The target was a SUKH-3 immunity protein from Streptosporangiales, possibly a single domain of it.

Target sequence: MGYELRVERPAPLGFAELATVLGQAGFEFRGSQEAGEVLARHGDEIHAVADWNGRLSGTPDSDWQVAQMARVSSLLGARLVGEDGESYAIRDGLVEQLNGSAAYEFGKLGEILSAGPTLWSR

Starting binder sequence: SKVKDRLLKRLEKAKSYSDKEKVRELESVRDEAAEYFEQFAGDEEKKEEALREAEEIVEAMKTFGLVGHIIGAQLKRFVESLFNQ

Every structure and binding outcome here came from prediction, and nothing was measured.

## Step 1: L66M

Leu66, in helix 4 of the binder, rested against target Tyr3, Leu5 and Tyr88. Versus the parent, at this point the starting design, the L66M variant was predicted to be a far weaker binder and was dropped. It could not be placed reliably on the target. This hydrophobic patch may suit compact, branched leucine better than long, flexible methionine.

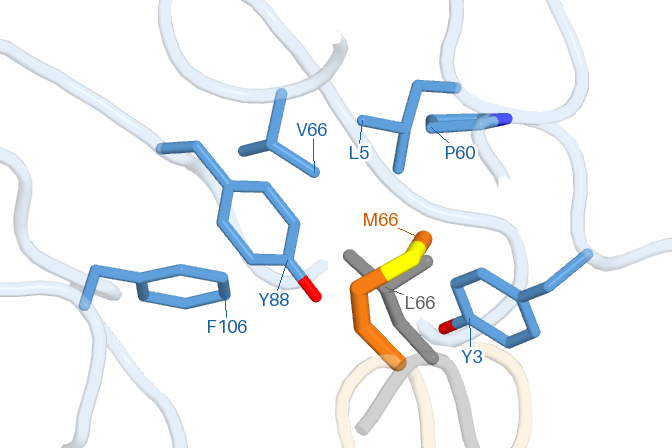
L66M is shown with the old side chain in gray, the new one in orange, and target residues including Tyr3, Leu5 and Tyr88 in blue. These views use one predicted model apiece and draw its polar contacts as dashes; a bond that most other predictions lack is treated as absent in the text.

## Step 2: L66I and I70L

These replacements swapped isomers at binder Leu66 and at Ile70, which lay against target Asp61 and Ser62. With both, the complex was expected to be much less stable, so the parent stayed. The binder shifted: Ile66 kept target Tyr3 and Tyr88 but lost Leu5, while Leu70 only grazed target Pro60, Asp63 and Phe106. Hydrophobicity had hardly changed, so side-chain shape probably mattered at one or both positions.

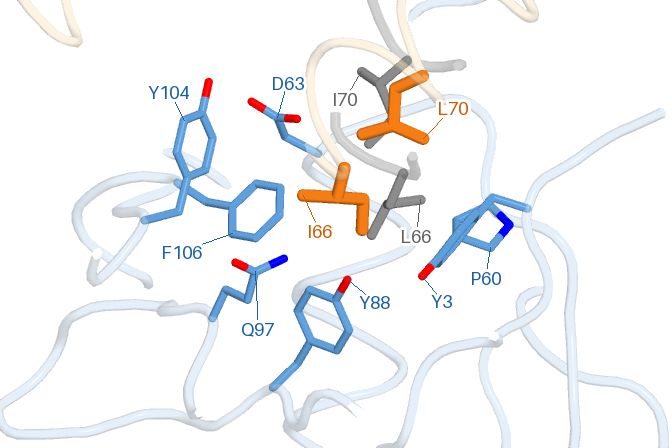
L66I and I70L are shown with target Tyr3, Pro60, Asp63, Tyr88 and Phe106.

## Step 3: K20Q and L66M

Binder Lys20, in helix 2, brushed target Ala103, while Leu66 occupied the hydrophobic patch. Relative to the parent, K20Q with L66M made a far poorer predicted binder, and neither was kept. No dependable binding arrangement emerged. L66M alone had done the same, so it could have accounted for the loss.

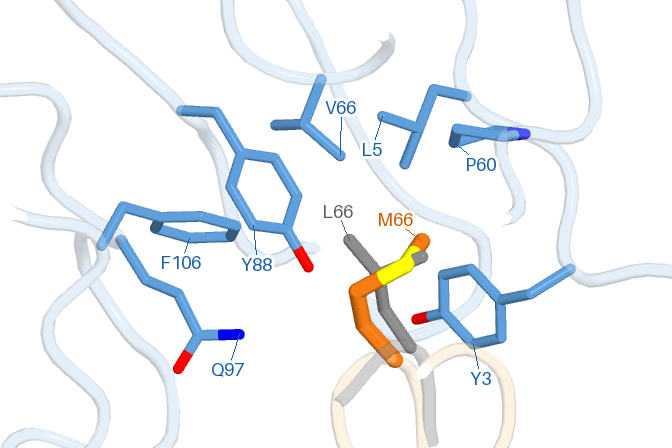
L66M is shown among target Tyr3, Leu5, Val66, Tyr88 and Phe106.

## Step 4: E35Q

Glu35, in binder helix 2, made glancing contact with target Arg122. E35Q yielded a binder computed to be about equivalent to the parent and was not adopted. Gln35 lay more fully against the arginine. Either that contact offset the missing negative charge, or the charge had contributed little.

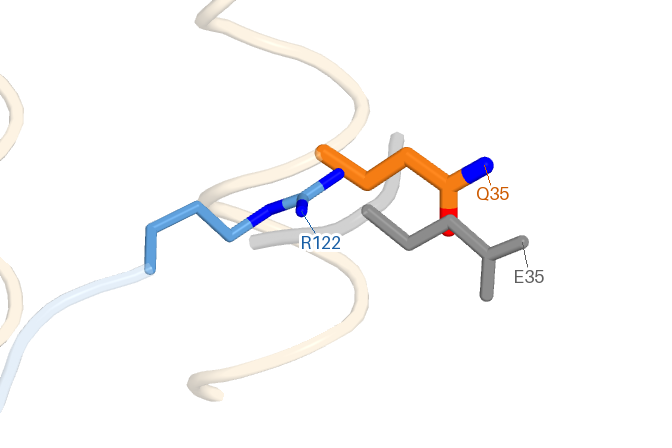
E35Q is shown beside target Arg122.

## Step 5: I70N

This replacement put a polar amide in place of binder Ile70, which met the target loop at Asp61 and Ser62. The I70N variant was predicted to bind much worse and was set aside. Its position on the target became uncertain. Although those loop residues were polar, the site apparently needed the nonpolar bulk of isoleucine. Asparagine's low helix propensity may have added to the cost.

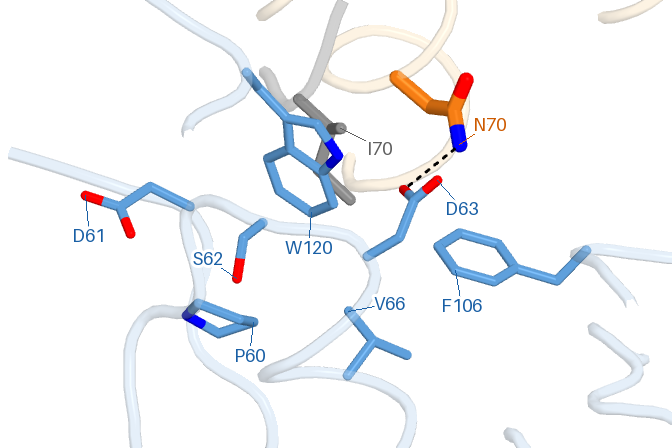
I70N is shown with target Pro60, Asp61, Ser62, Phe106 and Trp120.

## Step 6: R30E

Arg30, in binder helix 2, lay against target Trp120, and R30E reversed its charge. Versus the parent, the variant was modelled as a far weaker binder and was discarded. It gave no trustworthy placement. Arginine can lay its cationic group over an aromatic ring, an interaction that the shorter, negative glutamate presumably could not replace.

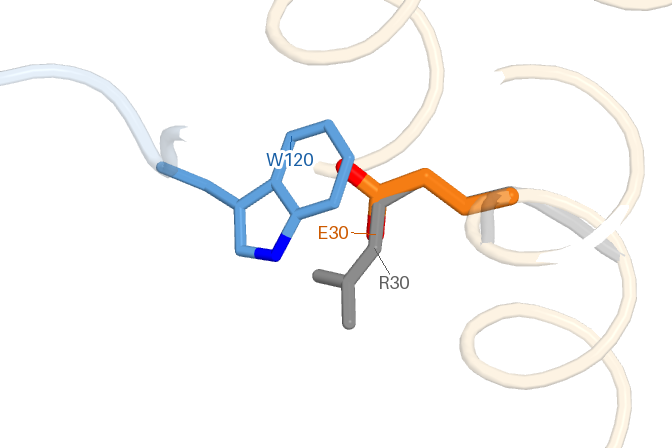
R30E is shown near target Trp120, with the variant laid onto the parent's pose.

## Step 7: V67R

Val67, in binder helix 4, contacted target Tyr104. With V67R, the complex was predicted to be more stable, and this variant became the parent. Arg67 formed a salt bridge with target Asp63, lay against target Phe106 and hydrogen-bonded to that residue's backbone. The long, charged side chain seemed to reach partners that valine could not, outweighing a lost contact between binder Val23 and target Tyr104.

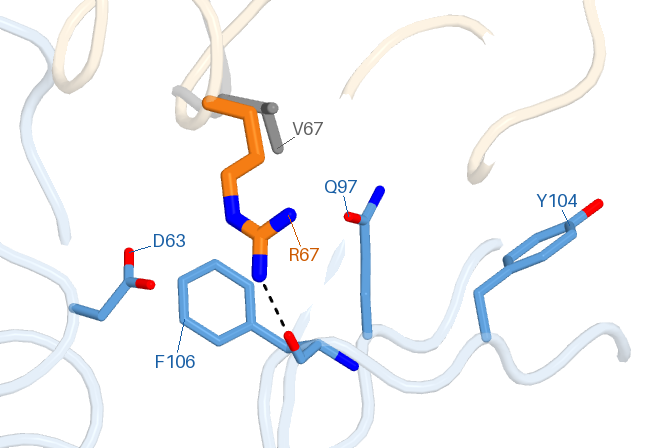
V67R is shown with target Asp63, Gln97, Tyr104 and Phe106.

## Step 8: H69R and I70L

In binder helix 4, His69 touched target Gly2 and Tyr3, and Ile70 touched target Asp61 and Ser62. Relative to the parent, H69R with I70L made a poorer predicted binder and was not carried forward.

In a shifted pose, Arg69 kept target Tyr3 and formed salt bridges with Asp84 and Glu86, while Leu70 met target Tyr3, Phe106 and Trp120. Other gains included a salt bridge from binder Lys62 to target Asp84. However, binder Asp19 left target Tyr104, and binder Arg30 and Ala34 left target Trp120. The new charge pairs may not have repaid those losses along helix 2.

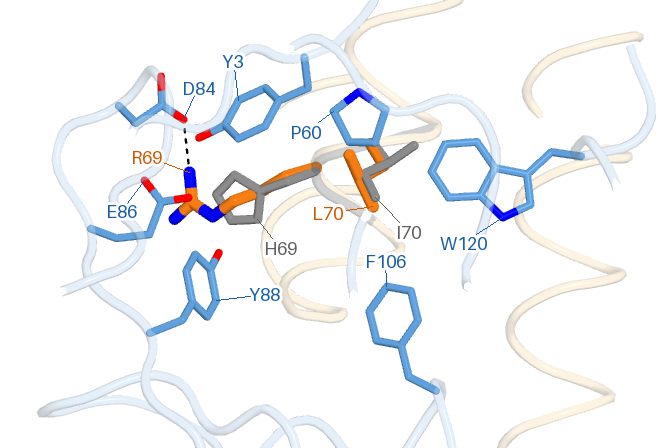
H69R and I70L are shown with target Tyr3, Asp84, Glu86, Phe106 and Trp120, with the old binder laid onto the new pose.

## Step 9: E38Y and L66M

Binder Glu38, in helix 2, formed a salt bridge with target Arg122, and Leu66 now sat among target Tyr3, Leu5, Val66, Tyr88 and Phe106. E38Y and L66M together yielded a much looser binder in the prediction, leaving the parent in place.

Tyr38 found no consistent partner, and binder Ala34 and Glu35 also lost target Arg122. Met66 kept all of leucine's neighbors, though it may have fitted them less well. Since L66M had been costly alone, the loss could not be assigned simply to the missing salt bridge.

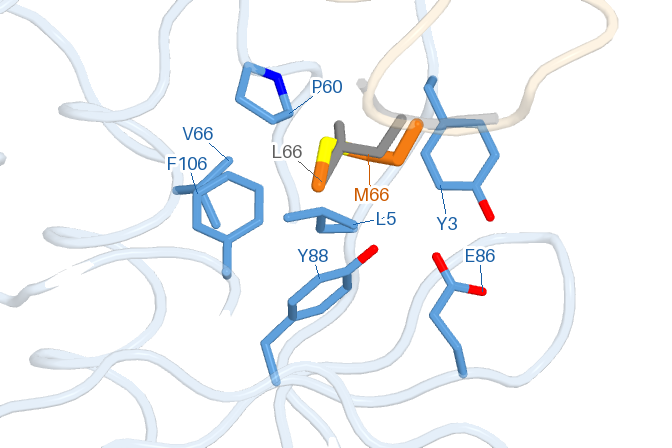
L66M is shown with target Tyr3, Leu5, Val66, Glu86, Tyr88 and Phe106.

## Step 10: D31E and F78Y

Binder Asp31, in helix 2, only just reached target Trp120 and Arg122, whereas Phe78, in helix 4, rested against both. The variant carrying D31E and F78Y was predicted to bind about as well as the parent and was not retained.

The longer Glu31 hydrogen-bonded to target Trp120 and formed a salt bridge with Arg122, and Tyr78 preserved the old ring's contacts. Binder Glu35 lost its contact with that arginine, so the variant may partly have traded one interaction for another.

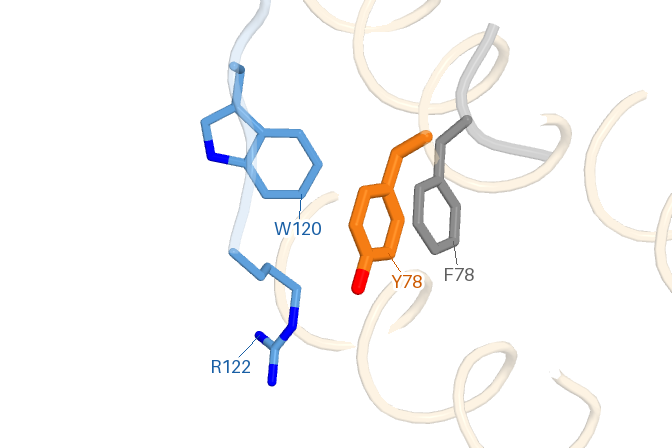
F78Y is shown beside target Trp120 and Arg122.

## Step 11: E35T and Q74N

Binder Glu35 lay against target Arg122, and Gln74, in helix 4, against target Trp120. Versus the parent, the variant with E35T and Q74N was computed to be a roughly equal binder, so the parent stood.

Thr35 and the backbone of binder Asp31 hydrogen-bonded to target Arg122, and Asn74 still reached the tryptophan. Meanwhile, binder Ala34 lost target Trp120, and binder Arg77 lost its salt bridge to target Asp61. Gains and losses plausibly cancelled.

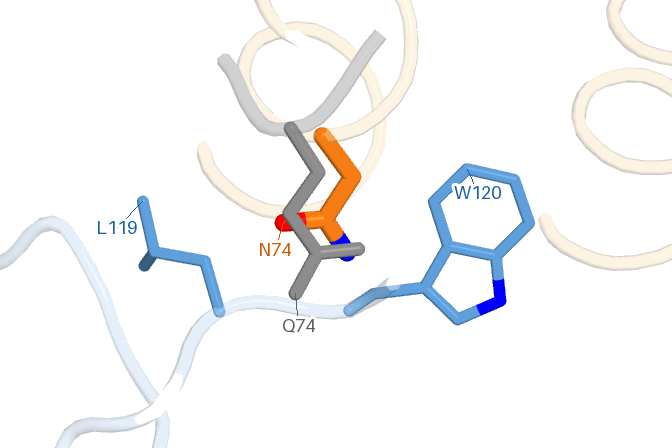
Q74N is shown with target Leu119 and Trp120.

## Step 12: R67Y and R77M

These replacements removed positive charges from binder helix 4, where Arg67 engaged target Asp63 and Phe106, and Arg77 paired with target Asp61. With both changes, the complex was expected to be less stable, and the arginines were kept.

Tyr67 still touched target Phe106, but without the backbone hydrogen bond or the salt bridge, and Met77 met target Leu119 instead. Target Tyr104 exchanged binder Asp19 for Val23. Losing charge pairing with the acidic loop was a likely cause, though neither replacement was tested alone.

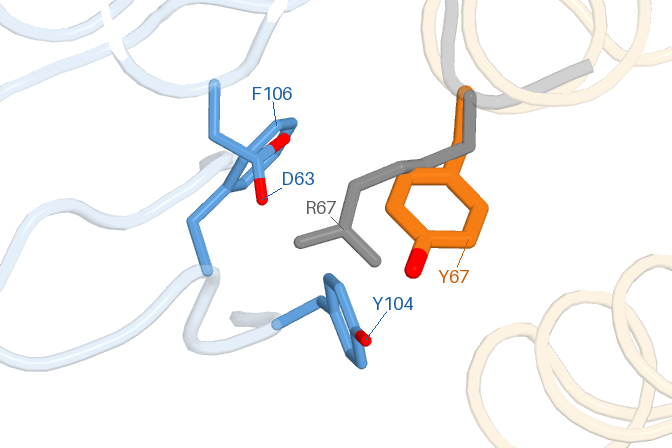
R67Y is shown with target Asp63, Tyr104 and Phe106.

## Step 13: D19Q and A50M

Binder Asp19, in helix 2, contacted target Tyr104, while Ala50, in helix 3, had no lasting contact with the target. Relative to the parent, D19Q with A50M made a better predicted binder, which became the new parent.

Gln19 merely skimmed target Tyr104, and Met50 gained no regular target partner. Binder Glu35 lost target Arg122, and binder Arg67 lost its hydrogen bond to the backbone of target Phe106. These contacts did not explain the improvement. An effect on the binder's own helices was possible, but neither replacement could be credited separately.

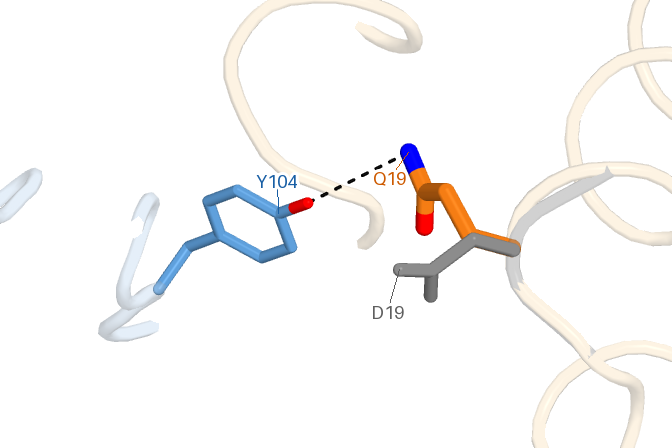
D19Q is shown near target Tyr104, with the old binder laid onto the new pose.

## Step 14: K62R and H69P

In the new parent, Lys62 of binder helix 3 formed a salt bridge with target Asp84. Binder His69 hydrogen-bonded to the same aspartate and touched target Tyr3 and Glu86. K62R and H69P yielded a far looser predicted binder and were dropped.

The modelling could not settle on a bound arrangement. K62R conserved the charge, so proline was the likelier cause, although it was not isolated. It lacks histidine's hydrogen-bonding groups and can distort a helix.

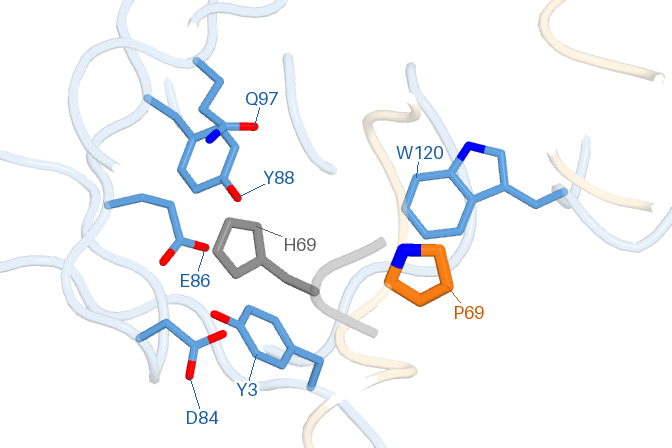
H69P is shown with target Tyr3, Asp84 and Glu86, with the variant laid onto the parent's pose.

## Step 15: K20Q

Binder Lys20 had no persistent target contact in this parent. The K20Q variant was predicted to bind about as well and was not taken up. The pose moved, but Gln20 likewise found no steady partner. The position seemed to matter little, which supported L66M as the source of the loss in step 3.

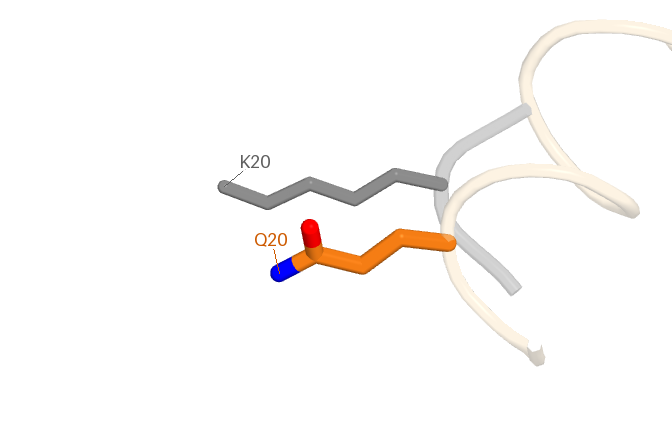
K20Q is shown with no target residue near enough to be drawn.

## Step 16: R67W and I70M

Binder Arg67 now lay against target Trp120, and Ile70 against target Tyr3 and Trp120. Versus the parent, the variant with R67W and I70M was modelled as a much weaker binder and was rejected. Both new side chains kept those partners, but the binder shifted. The contacts alone did not account for the loss, though a bulky indole or an unbranched methionine may have fitted the space poorly.

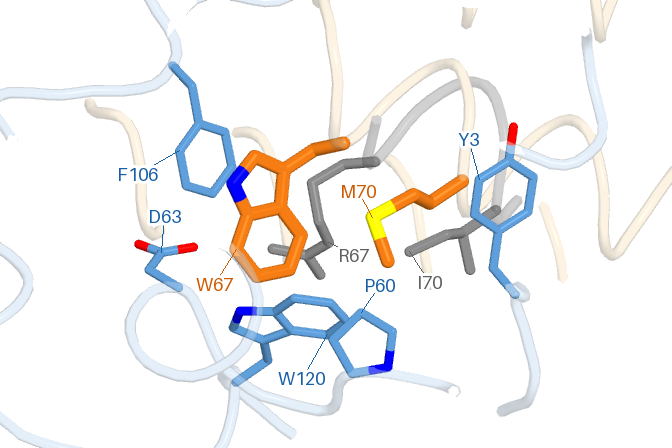
R67W and I70M are shown with target Tyr3, Pro60, Asp63, Phe106 and Trp120.

## Step 17: I70F and R77F

Binder Ile70 touched target Tyr3 and Trp120, while Arg77 contacted target Met1, hydrogen-bonded to the Gly2 backbone and formed a salt bridge with Glu83. With I70F and R77F, the complex was predicted to be far less stable, so the parent remained.

In an altered pose, Phe70 kept its aromatic neighbors, but Phe77 retained only target Met1. The loss of arginine's polar interactions probably hurt, and a larger side chain at position 70 may have contributed.

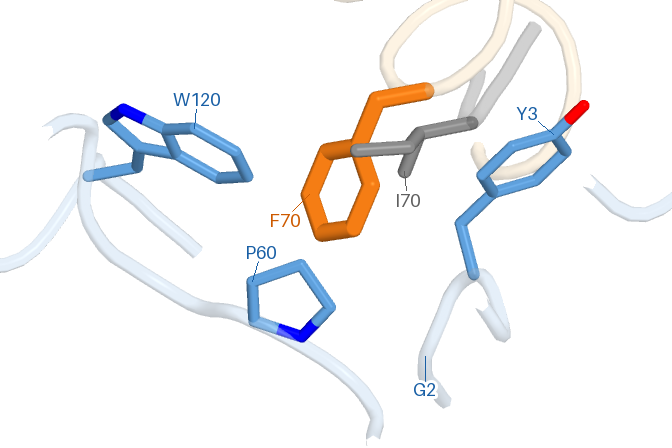
I70F is shown with target Gly2, Tyr3, Pro60 and Trp120.

## Step 18: K62Y and I70Y

Binder Lys62 paired with target Asp84, and Ile70 sat against target Tyr3 and Trp120. Relative to the parent, K62Y with I70Y made a poorer predicted binder, and neither was kept.

Tyr62 had no stable target contact. The binder moved, bringing Tyr70 against target Asp61 and Ser62, with hydrogen bonds to the side chain and backbone of Asp63. Binder Arg67 regained its bonds to target Asp63 and Phe106, and binder Asp31 hydrogen-bonded to target Trp120. These gains apparently did not make up for the lost lysine salt bridge and isoleucine packing.

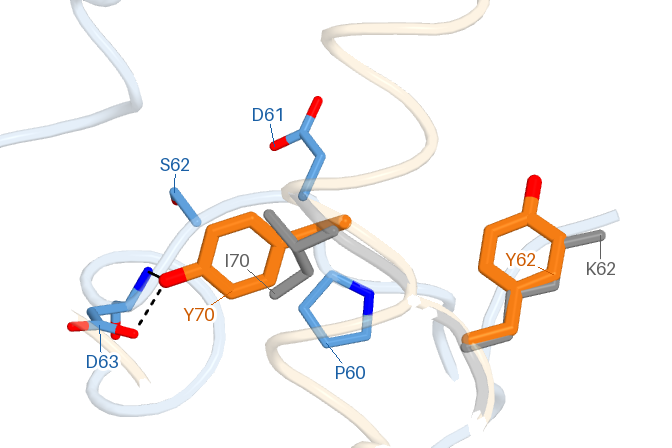
K62Y and I70Y are shown with target Pro60, Asp61, Ser62 and Asp63, with the old binder laid onto the new pose.

## The final design and what the target favored

The best design came from step 13 and carried D19Q, A50M and V67R. It was predicted to bind far better than the starting design, and its interface was modelled with confidence.

Final binder sequence: SKVKDRLLKRLEKAKSYSQKEKVRELESVRDEAAEYFEQFAGDEEKKEEMLREAEEIVEAMKTFGLRGHIIGAQLKRFVESLFNQ

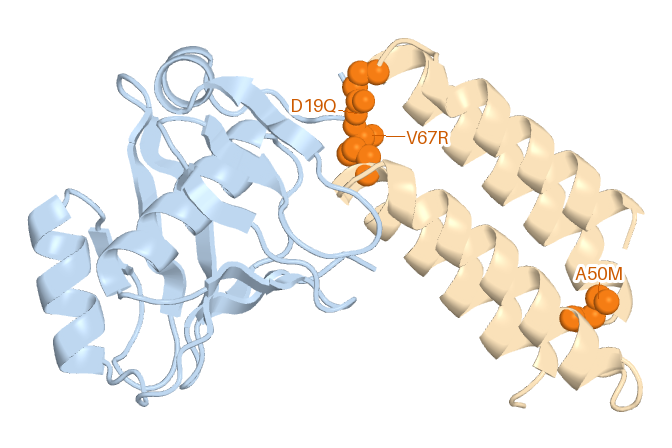
The final complex is shown with the target in pale blue, the binder in pale orange, and the side chains changed by D19Q, A50M and V67R as orange spheres.

The predictions favored an interface carried by binder helix 4, with branched aliphatic side chains at its center. Leu66 sat among target Tyr3, Leu5, Val66, Tyr88, Phe106 and Trp120. Binder Ile70 met target Tyr3 and Trp120, and binder Ala73 also touched that tyrosine. Every variant that changed position 66 or 70 fared worse, although only L66M and I70N were tested alone.

Around that center, the predictions favored basic and hydrogen-bonding side chains. Binder Lys62 and His69 engaged target Asp84, and binder Arg77 engaged target Glu83 and the N-terminal residues. Support for these came from their contacts and from paired replacements. Arginine at binder position 67 was the only gain traced to a single replacement, but its partners varied with the pose, from target Asp63 and Phe106 to Trp120 in the final design.

Binder positions 20, 31, 35, 74 and 78 tolerated modest changes without predicted benefit, even when hydrogen bonds were added. On the earlier pose, the predictions favored arginine over glutamate at position 30. With the caution due to paired replacements, they also favored avoiding proline at 69, aromatic rings at 62, 67, 70 and 77, and the removal of positive charges facing the target's acidic loops.